# An antibody Fv against a bacterial response regulator

The target is a response regulator transcription factor from Pseudomonadota, possibly a single domain of it.

Target sequence: LLRPHAAAPRRVPAPSAPLLSERERDVLRWISLGASNKVVAQKLAISPSTVRTHVENAFRKLESSTRAAATLKATQLGLL

Starting antibody, numbered sequentially along its heavy (H:) and light (L:) chains, with target residues left unprefixed: VH: QVQLVQSGAELKKPGSSVKVSCKASGYTFTEYYMNWVKQAPGQGLEWIGRIFPYDGNTHYNQDFKDKATLTVDKSTNTAYMELSSLRSEDTAVYYCARWTVTKRDDWGQGTLVTVSS VL: DIQMTQSPSTLSASVGDRVTITCKASENIIDDLSWYQQKPGKAPKLLIYGASSLQTGVPSRFSGSGSGTDFTLTISSLQPDDFATYYCGQTYSYPLTFGQGTKVEVK

A model of the two together, with the target as the first chain:
């Protein structure tokens, strides 16, 4: 995906911004839309174990323990 | 039942472009990703990318990001893949596919694109 | 990118043989591995998903095993309908990638 005007959509300084994988962002985007892990697995056609792994990794990287906190943090950092 | 019907074979000259269609029926088109896969003659499978028809969100294989453009027309339940600046290496069968997590995958019948002088 | 390496590339076998095909991922993909069968002129057909789950309608002579990086497809007793090319594929991370294929042909 290339968007010429999306160069700096994330104004968060690099040292504080977590480096989420494309899959972790993908999973968080579905979570932010209210999807359960089961629904995320169905939508992305990945195993439930894979969803859990990406969720856990994303939450750890965002230093968040709840879906609401992770969603808020990711939105504030421009990661969604 | 679920069907993915692709447009017919194409014979193209180098430097031109082609737009392959994939018409879906038998399910709610906007609720599932549509994937595109390349298979060059005698070769294996190569994922091009996927698009979510509801909002047009795409993920591309970096090898194809300057070659392929994925779009949808929700009013006709049709996914499209456009290949630009065709070269002989683009000669292949191209598949659209809907993949689900547990019990089903659905593939189009494939579209042969041949690029020759 | 996660590379998927199948072995062997080609396998000659007879009806009734036990056939084993391996797939190695360059990174841990947990169990997010599928196996596909493809016959000439046809689209691929899903056989196994989640490393070991048999797709509906697939004969029980097909089985999958493994997790992490090393995966195996087994056909317990090869049938005439099983001569085909087999691919593994991972959906753990983008880009989605496939093994190079294993052609199972009549001896």
């Amino acid at each position: 995906l290339l968007r010429p005007h999306a160069a700096a959509p994330r104004r968060v300084p690099a040292p504080s911004a977590p480096l989420l994988s494309e899959r972790e962002r993908d999973v968080l985007r579905w979570i932010s839309l209210g999807a359960s892990n089961k629904v995320v697995a169905q939508k992305l056609a990945i195993s439930p174990s894979t969803v859990r792994t990406h969720v856990e990794n994303a939450f750890r990287k965002l230093e968040s323990s709840t879906r609401a906190a992770a969603t808020l943090k990711a939105t504030q950092l421009g990661l969604l | 039942q679920v069907q993915l019907v692709q447009s017919g074979a194409e014979l193209k000259k180098p430097g031109s472009s082609v737009k392959v269609s994939c018409k879906a029926s038998g399910y709610t088109f906007t609720e599932y990703y549509m994937n595109w896969v390349k298979q060059a003659p005698g070769q294996g499978l190569e994922w091009i990318g996927r698009i979510f028809p509801y909002d047009g969100n795409t993920h591309y294989n970096q090898d194809f990001k300057d070659k392929a453009t994925l779009t949808v027309d929700k009013s006709t339940n049709t996914a499209y893949m456009e290949l630009s600046s065709l070269r002989s290496e683009d000669t292949a069968v191209y598949y659209c596919a809907r993949w689900t997590v547990t019990k089903r995958d659905d593939w189009g019948q494939g579209t042969l694109v041949t690029v020759s002088s | 990118d996660i590379q998927m390496t199948q072995s062997p590339s080609t396998l000659s076998a007879s009806v009734g043989d036990r056939v084993t095909i391996t797939c190695k991922a360059s990174e841990n993909i947990i169990d997010d591995l599928s196996w596909y069968q493809q016959k000439p002129g046809k689209a691929p057909k899903l056989l196994i998903y989640g490393a070991s789950s048999l797709q509906t309608g697939v004969p029980s002579r097909f089985s999958g095993s493994g997790s992490g990086t090393d995966f195996t497809l087994t056909i317990s007793s090869l049938q005439p309908d099983d001569f085909a090319t087999y691919y593994c594929g991972q959906t753990y991370s983008y880009p989605l990638t496939f093994g190079q294929g294993t052609k199972v042909e009549v001896k």

Every structure and binding change here is a computer prediction, and none has been measured.

## CDR-H3 and the light-chain loops

Trial 1. In CDR-H3, H:W99 grazes A45 and H:T102 has no steady contact. What is the verdict on H:W99L + H:T102E?

Result: predicted to be beneficial, making this the current lead. The leucine brushes K43 and A45, and the glutamate hydrogen-bonds to Q42. That bond may help, though contacts also shift elsewhere, with H:Y32 settling against K43.

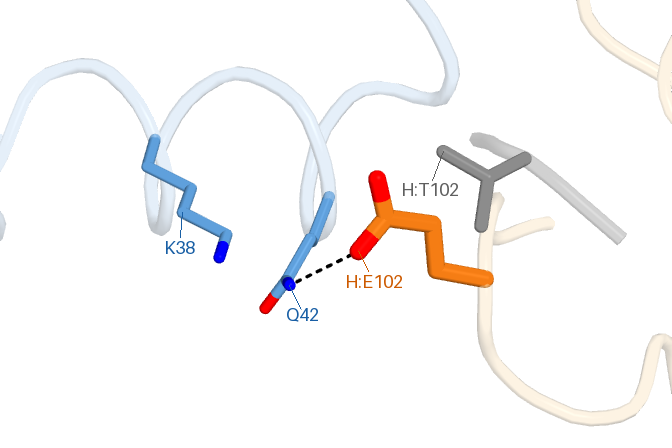
H:T102E near K38 and Q42, with the old side chain gray, the new one orange and target residues blue. Each close-up shows one of several predicted models, with close polar atoms joined by dashes; the text follows the consensus of the predictions, so the two can differ.

Trial 2. L:D32 hydrogen-bonds to T50 and the S47 backbone, while L:Y92 rests on T50. Does L:D32Y + L:Y92K bind more tightly or loosely than the current lead?

Result: far more loosely, by prediction, and no reliable pose emerges. Replacing a small hydrogen-bond acceptor with a ring, and a ring with a charge, probably disrupts the fit around T50.

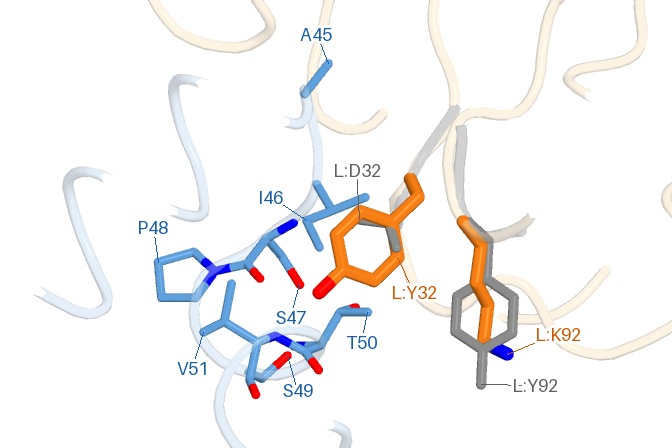
L:D32Y + L:Y92K laid onto the earlier pose, beside target residues A45 to V51.

Trial 3. H:V101 lies against Q42 and A45, and H:K103 has no steady partner. L:I30 skims S49 and T50, and L:S93 skims R23. Is H:V101W + H:K103E + L:I30L + L:S93D harmful or helpful?

Result: helpful in the model, and all four swaps join the current lead. The tryptophan keeps the backbone bond to Q42 and extends over I46, S47 and P48. L:L30 meets T50, the new acids touch only lightly, and H:E102 loses its bond. The broad indole ring is the likeliest contributor, though it is not tested alone.

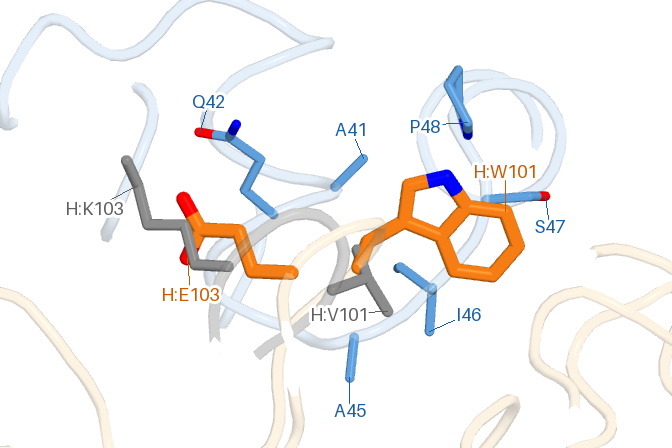
H:V101W + H:K103E with A41, Q42 and A45 to P48.

## CDR-H1 and its neighbours

Trial 4. The backbone of H:E31 bonds to K43. H:Y33 hydrogen-bonds to D26 and W30 and lies against both, as well as L44. Is H:E31L + H:Y33L an improvement?

Result: no, a large predicted step backward. The backbone bond survives, but H:L33 reaches only L44. Leucine has neither the hydroxyl nor the ring that probably suit this mixed polar and aromatic patch.

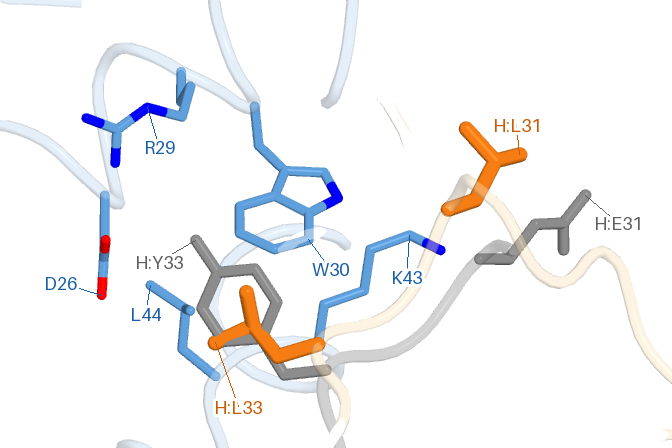
H:Y33L + H:E31L with D26, R29, W30, K43 and L44.

Trial 5. H:Y33 spans that same patch, and H:H59 in CDR-H2 leans on E22. What does H:Y33I + H:H59Y do to binding strength?

Result: predicted strength decreases. H:Y59 keeps E22, and H:E31 gains a salt bridge to K43, but isoleucine also retains only L44. Losing D26 and W30 again looks costly.

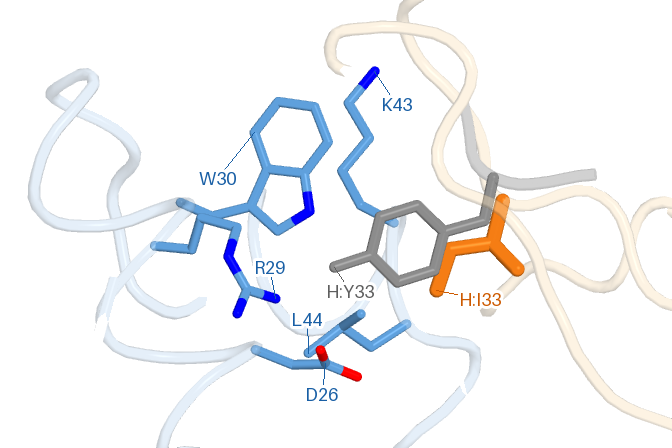
H:Y33I with D26, R29, W30, K43 and L44.

Trial 6. H:Y32 rests on K43, and L:D31 in CDR-L1 hydrogen-bonds to S47. How does H:Y32L + L:D31Y affect recognition?

Result: modelled recognition suffers. The leucine still meets K43, but L:Y31 finds no stable partner and H:W101 slips off Q42. A short carboxylate seems better placed to accept the serine's hydrogen bond.

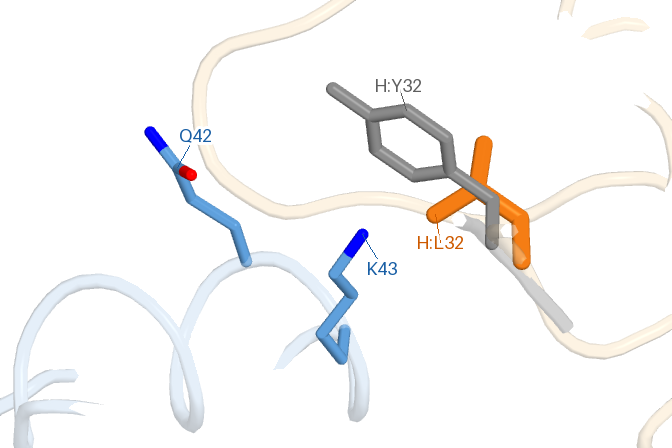
H:Y32L beside Q42 and K43.

## CDR-L3 and the surrounding loops

Trial 7. L:I29 has no steady contact. L:T91 sits against A45, bonds to its backbone, and uses its own backbone to bond R23. The verdict on L:I29V + L:T91N?

Result: computed to be beneficial, so both swaps enter the current lead. Asparagine keeps both bonds without the packing, and valine stays off the target. L:L30 gains S49, L:D32 packs against S47, and H:Y33 trades D26 for K43. The benefit may come from this resettling, since the swapped residues add no contacts.

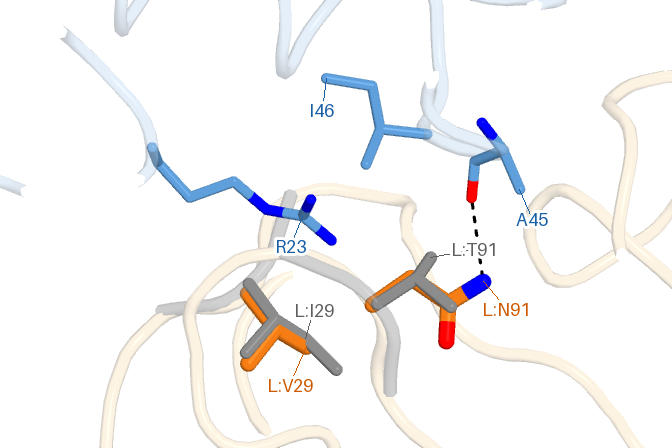
L:T91N + L:I29V near R23, A45 and I46, with the old binder laid onto the new pose.

Trial 8. H:Y33 holds W30, K43 and L44, and H:R50 forms a salt bridge with D26. L:Y92 covers T50, T53 and H54, while L:Y94 hydrogen-bonds to R23 and D26. Is H:Y33L + H:R50N + L:Y92F + L:Y94V tighter or looser?

Result: predicted to be far looser, with no trustworthy pose. Three hydroxyls and a charge disappear together, plausibly dismantling the polar network around R23, D26 and W30.

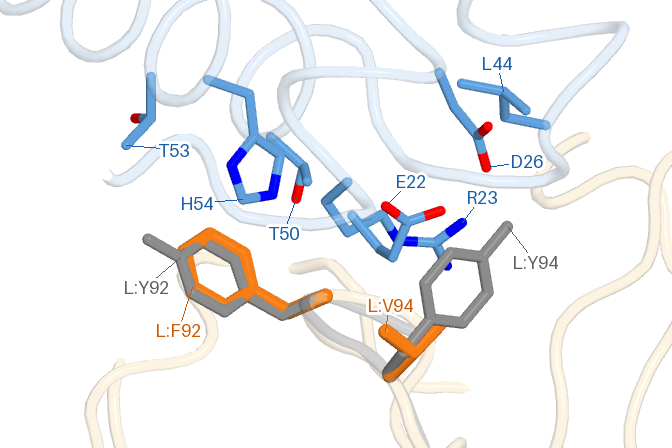
L:Y92F + L:Y94V laid onto the earlier pose, near E22, R23, D26, T50, T53 and H54.

Trial 9. H:L99 brushes Q42, K43 and A45, and L:D31 bonds to S47. Is H:L99Y + L:D31T harmful or helpful?

Result: harmful, as modelled. The tyrosine only grazes A45, and threonine fails to keep the S47 bond, so polarity alone seems insufficient there. A bond from H:E103 to Q42, present in the current lead, also goes.

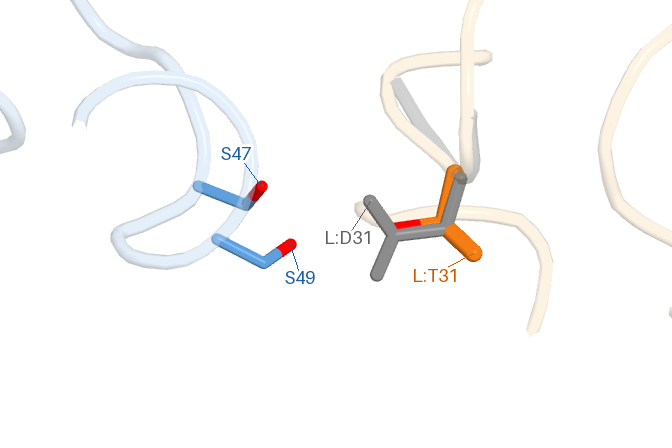
L:D31T near S47 and S49, with the old binder laid onto the new pose.

Trial 10. H:H59 leans on E22, and L:D93 lightly touches R23. Does H:H59V + L:D93G improve on the current lead?

Result: no, predicted binding slips back. Both contacts persist, so they do not explain the loss. Glycine may loosen CDR-L3 or remove a mild attraction to R23.

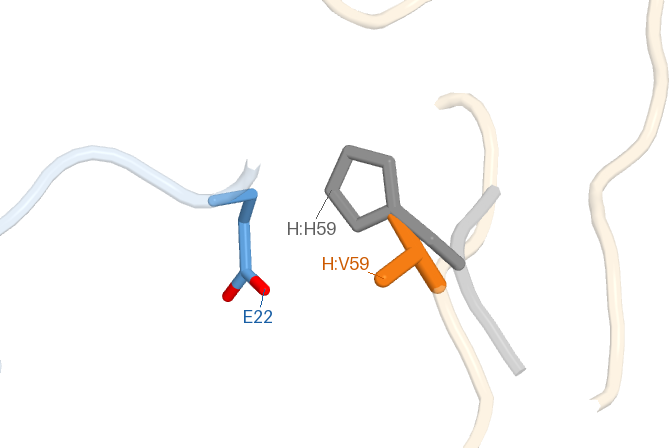
H:H59V beside E22.

## CDR-H2, CDR-L1 and the centre of CDR-H3

Trial 11. H:Y54 rests on the target's loop histidine H5, and L:L30 on S49. What is the impact of H:Y54D + L:L30M?

Result: computed binding strength falls. Aspartate loses H5, methionine only skims S49, T50 and T53, and H:R50 loses its salt bridge. Weaker packing at both positions may let the interface shift.

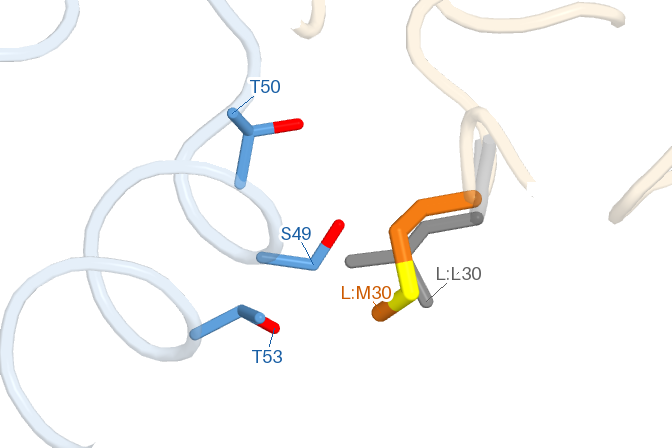
L:L30M with S49, T50 and T53.

Trial 12. H:W101 covers A41 and A45 to P48, while L:L30 meets S49. What happens to recognition with H:W101V + L:L30G?

Result: it worsens in the prediction. Neither replacement holds a steady contact, probably because both are too small to reach.

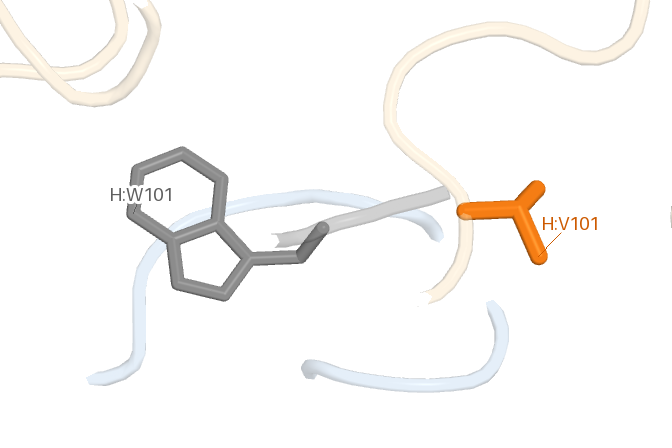
H:W101V, with the old binder laid onto the new pose and no target residue close enough to draw.

Trial 13. H:T30 has no steady partner, and H:W101 covers the patch from A41 to P48. The verdict on H:T30F + H:W101F?

Result: predicted to be detrimental. H:F30 finds nothing to hold, while H:F101 keeps A45 to P48 but misses A41. Tryptophan's extra ring appears useful.

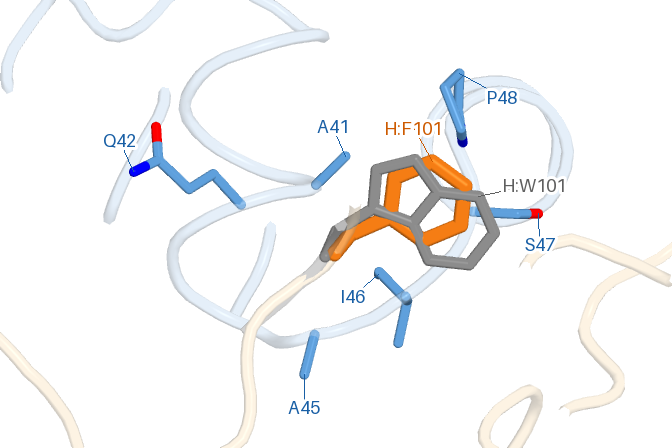
H:W101F with A41, Q42 and A45 to P48.

## Heavy-chain loops and the light chain's edge

Trial 14. H:Y32 grazes Q42 and K43, H:N57 grazes R10, D26 and R29, and H:H59 meets E22. L:Y92 covers T50, T53 and H54, with backbone bonds to R23 and H54. Is H:Y32I + H:N57D + H:H59F + L:Y92D tighter or looser?

Result: much looser, according to the model. H:I32 and H:F59 change little, but L:D92 keeps only the H54 bond. H:D57 pairs with R29 yet sits near the acidic E22 and D26. Lost packing and charge repulsion could both contribute.

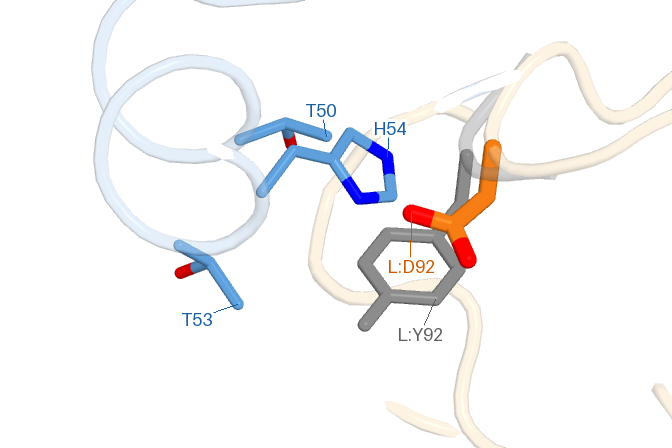
L:Y92D with T50, T53 and H54.

Trial 15. H:Y54 meets the target's H5, and H:W101 spreads from A41 to P48. Is H:Y54E + H:W101S harmful or helpful?

Result: predicted to be harmful. Glutamate loses H5, serine retains only A45, and the H:R50 salt bridge breaks. Neither polar residue seems able to replace an aromatic surface.

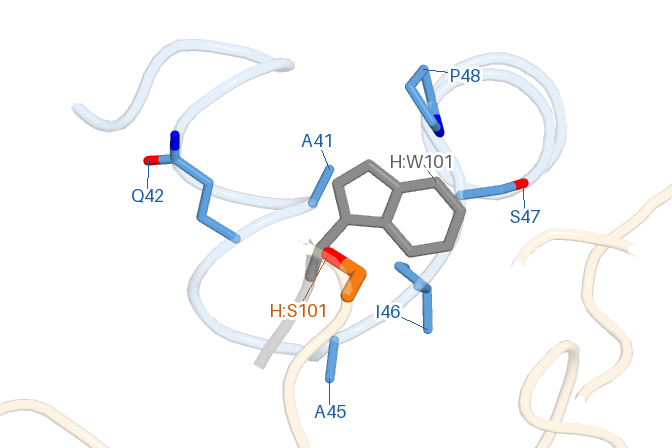
H:W101S with A41, Q42 and A45 to P48.

Trial 16. H:N57 skims R10, D26 and R29, and L:Y92 lies across T50, T53 and H54. Is H:N57S + L:Y92Q an improvement?

Result: no, a large computed setback. Serine only brushes R29. Glutamine keeps T50 and the H54 bond, but loses the other packing and the R23 bond. The ring probably helps position the backbone too.

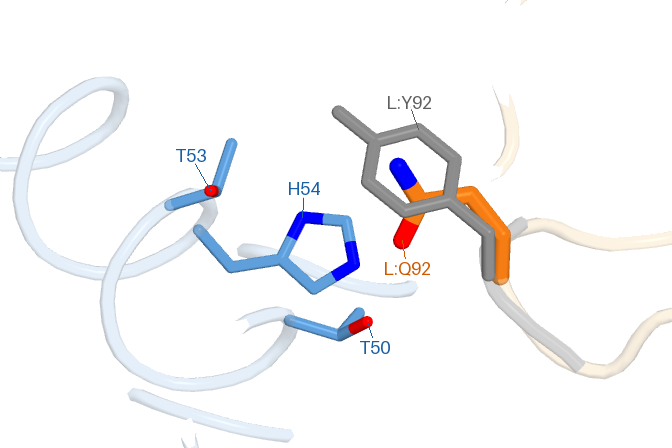
L:Y92Q with T50, T53 and H54.

Trial 17. H:E31 bonds to K43 through its backbone, H:Y54 meets the target's H5, L:L30 meets S49, and L:L96 grazes R23. How does H:E31L + H:Y54W + L:L30S + L:L96W change binding strength?

Result: predicted strength drops. The K43 bond remains, but serine only skims S49 and neither tryptophan makes steady contact. Bulk evidently needs the right geometry to be useful.

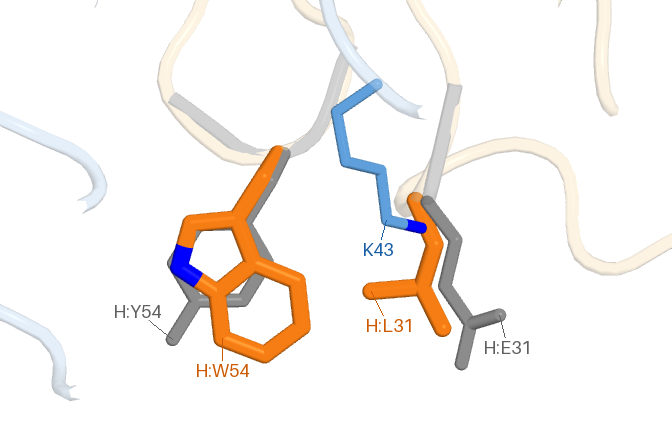
H:Y54W + H:E31L with K43, the old binder laid onto the new pose.

Trial 18. L:D31 bonds to S47, and L:L96 grazes R23. How does recognition fare with L:D31G + L:L96R?

Result: modelled recognition declines. Both positions lose contact, and L:L30 leaves S49. Glycine has no side chain to bond with, and arginine may be unwelcome near R23.

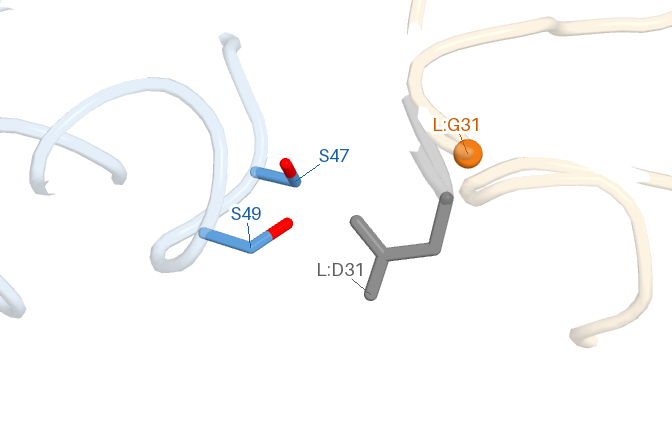
L:D31G beside S47 and S49.

## The whole interface

The best design comes from trial 7. It carries H:W99L + H:V101W + H:T102E + H:K103E + L:I29V + L:I30L + L:T91N + L:S93D and is predicted to bind far better than the start, with a confidently modelled interface.

Its sequence: VH: QVQLVQSGAELKKPGSSVKVSCKASGYTFTEYYMNWVKQAPGQGLEWIGRIFPYDGNTHYNQDFKDKATLTVDKSTNTAYMELSSLRSEDTAVYYCARLTWEERDDWGQGTLVTVSS VL: DIQMTQSPSTLSASVGDRVTITCKASENVLDDLSWYQQKPGKAPKLLIYGASSLQTGVPSRFSGSGSGTDFTLTISSLQPDDFATYYCGQNYDYPLTFGQGTKVEVK

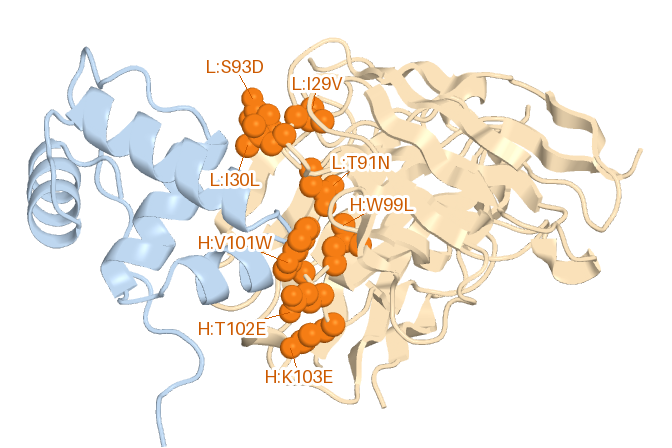
The final complex, target pale blue and binder pale orange, with side chains that differ from the start as orange spheres.

Because swaps always come in groups, preferences at single positions are inferences. The predictions favor three aromatic anchors: H:W101 over A41 and A45 to P48, H:Y33 against W30, K43 and L44, and L:Y92 across T50, T53 and H54. H:Y54 and L:L30 add packing at the edges.

They also favor keeping the polar partners: L:D31 and L:D32 for S47 and T50, L:N91 for the A45 backbone, L:Y94 for R23 and D26, H:R50 for D26, and H:E103 for Q42. What they discourage is shrinking the anchors, replacing the CDR-L1 aspartates, putting an acid at heavy-chain position 54, or adding bulk where it finds no target surface to cover.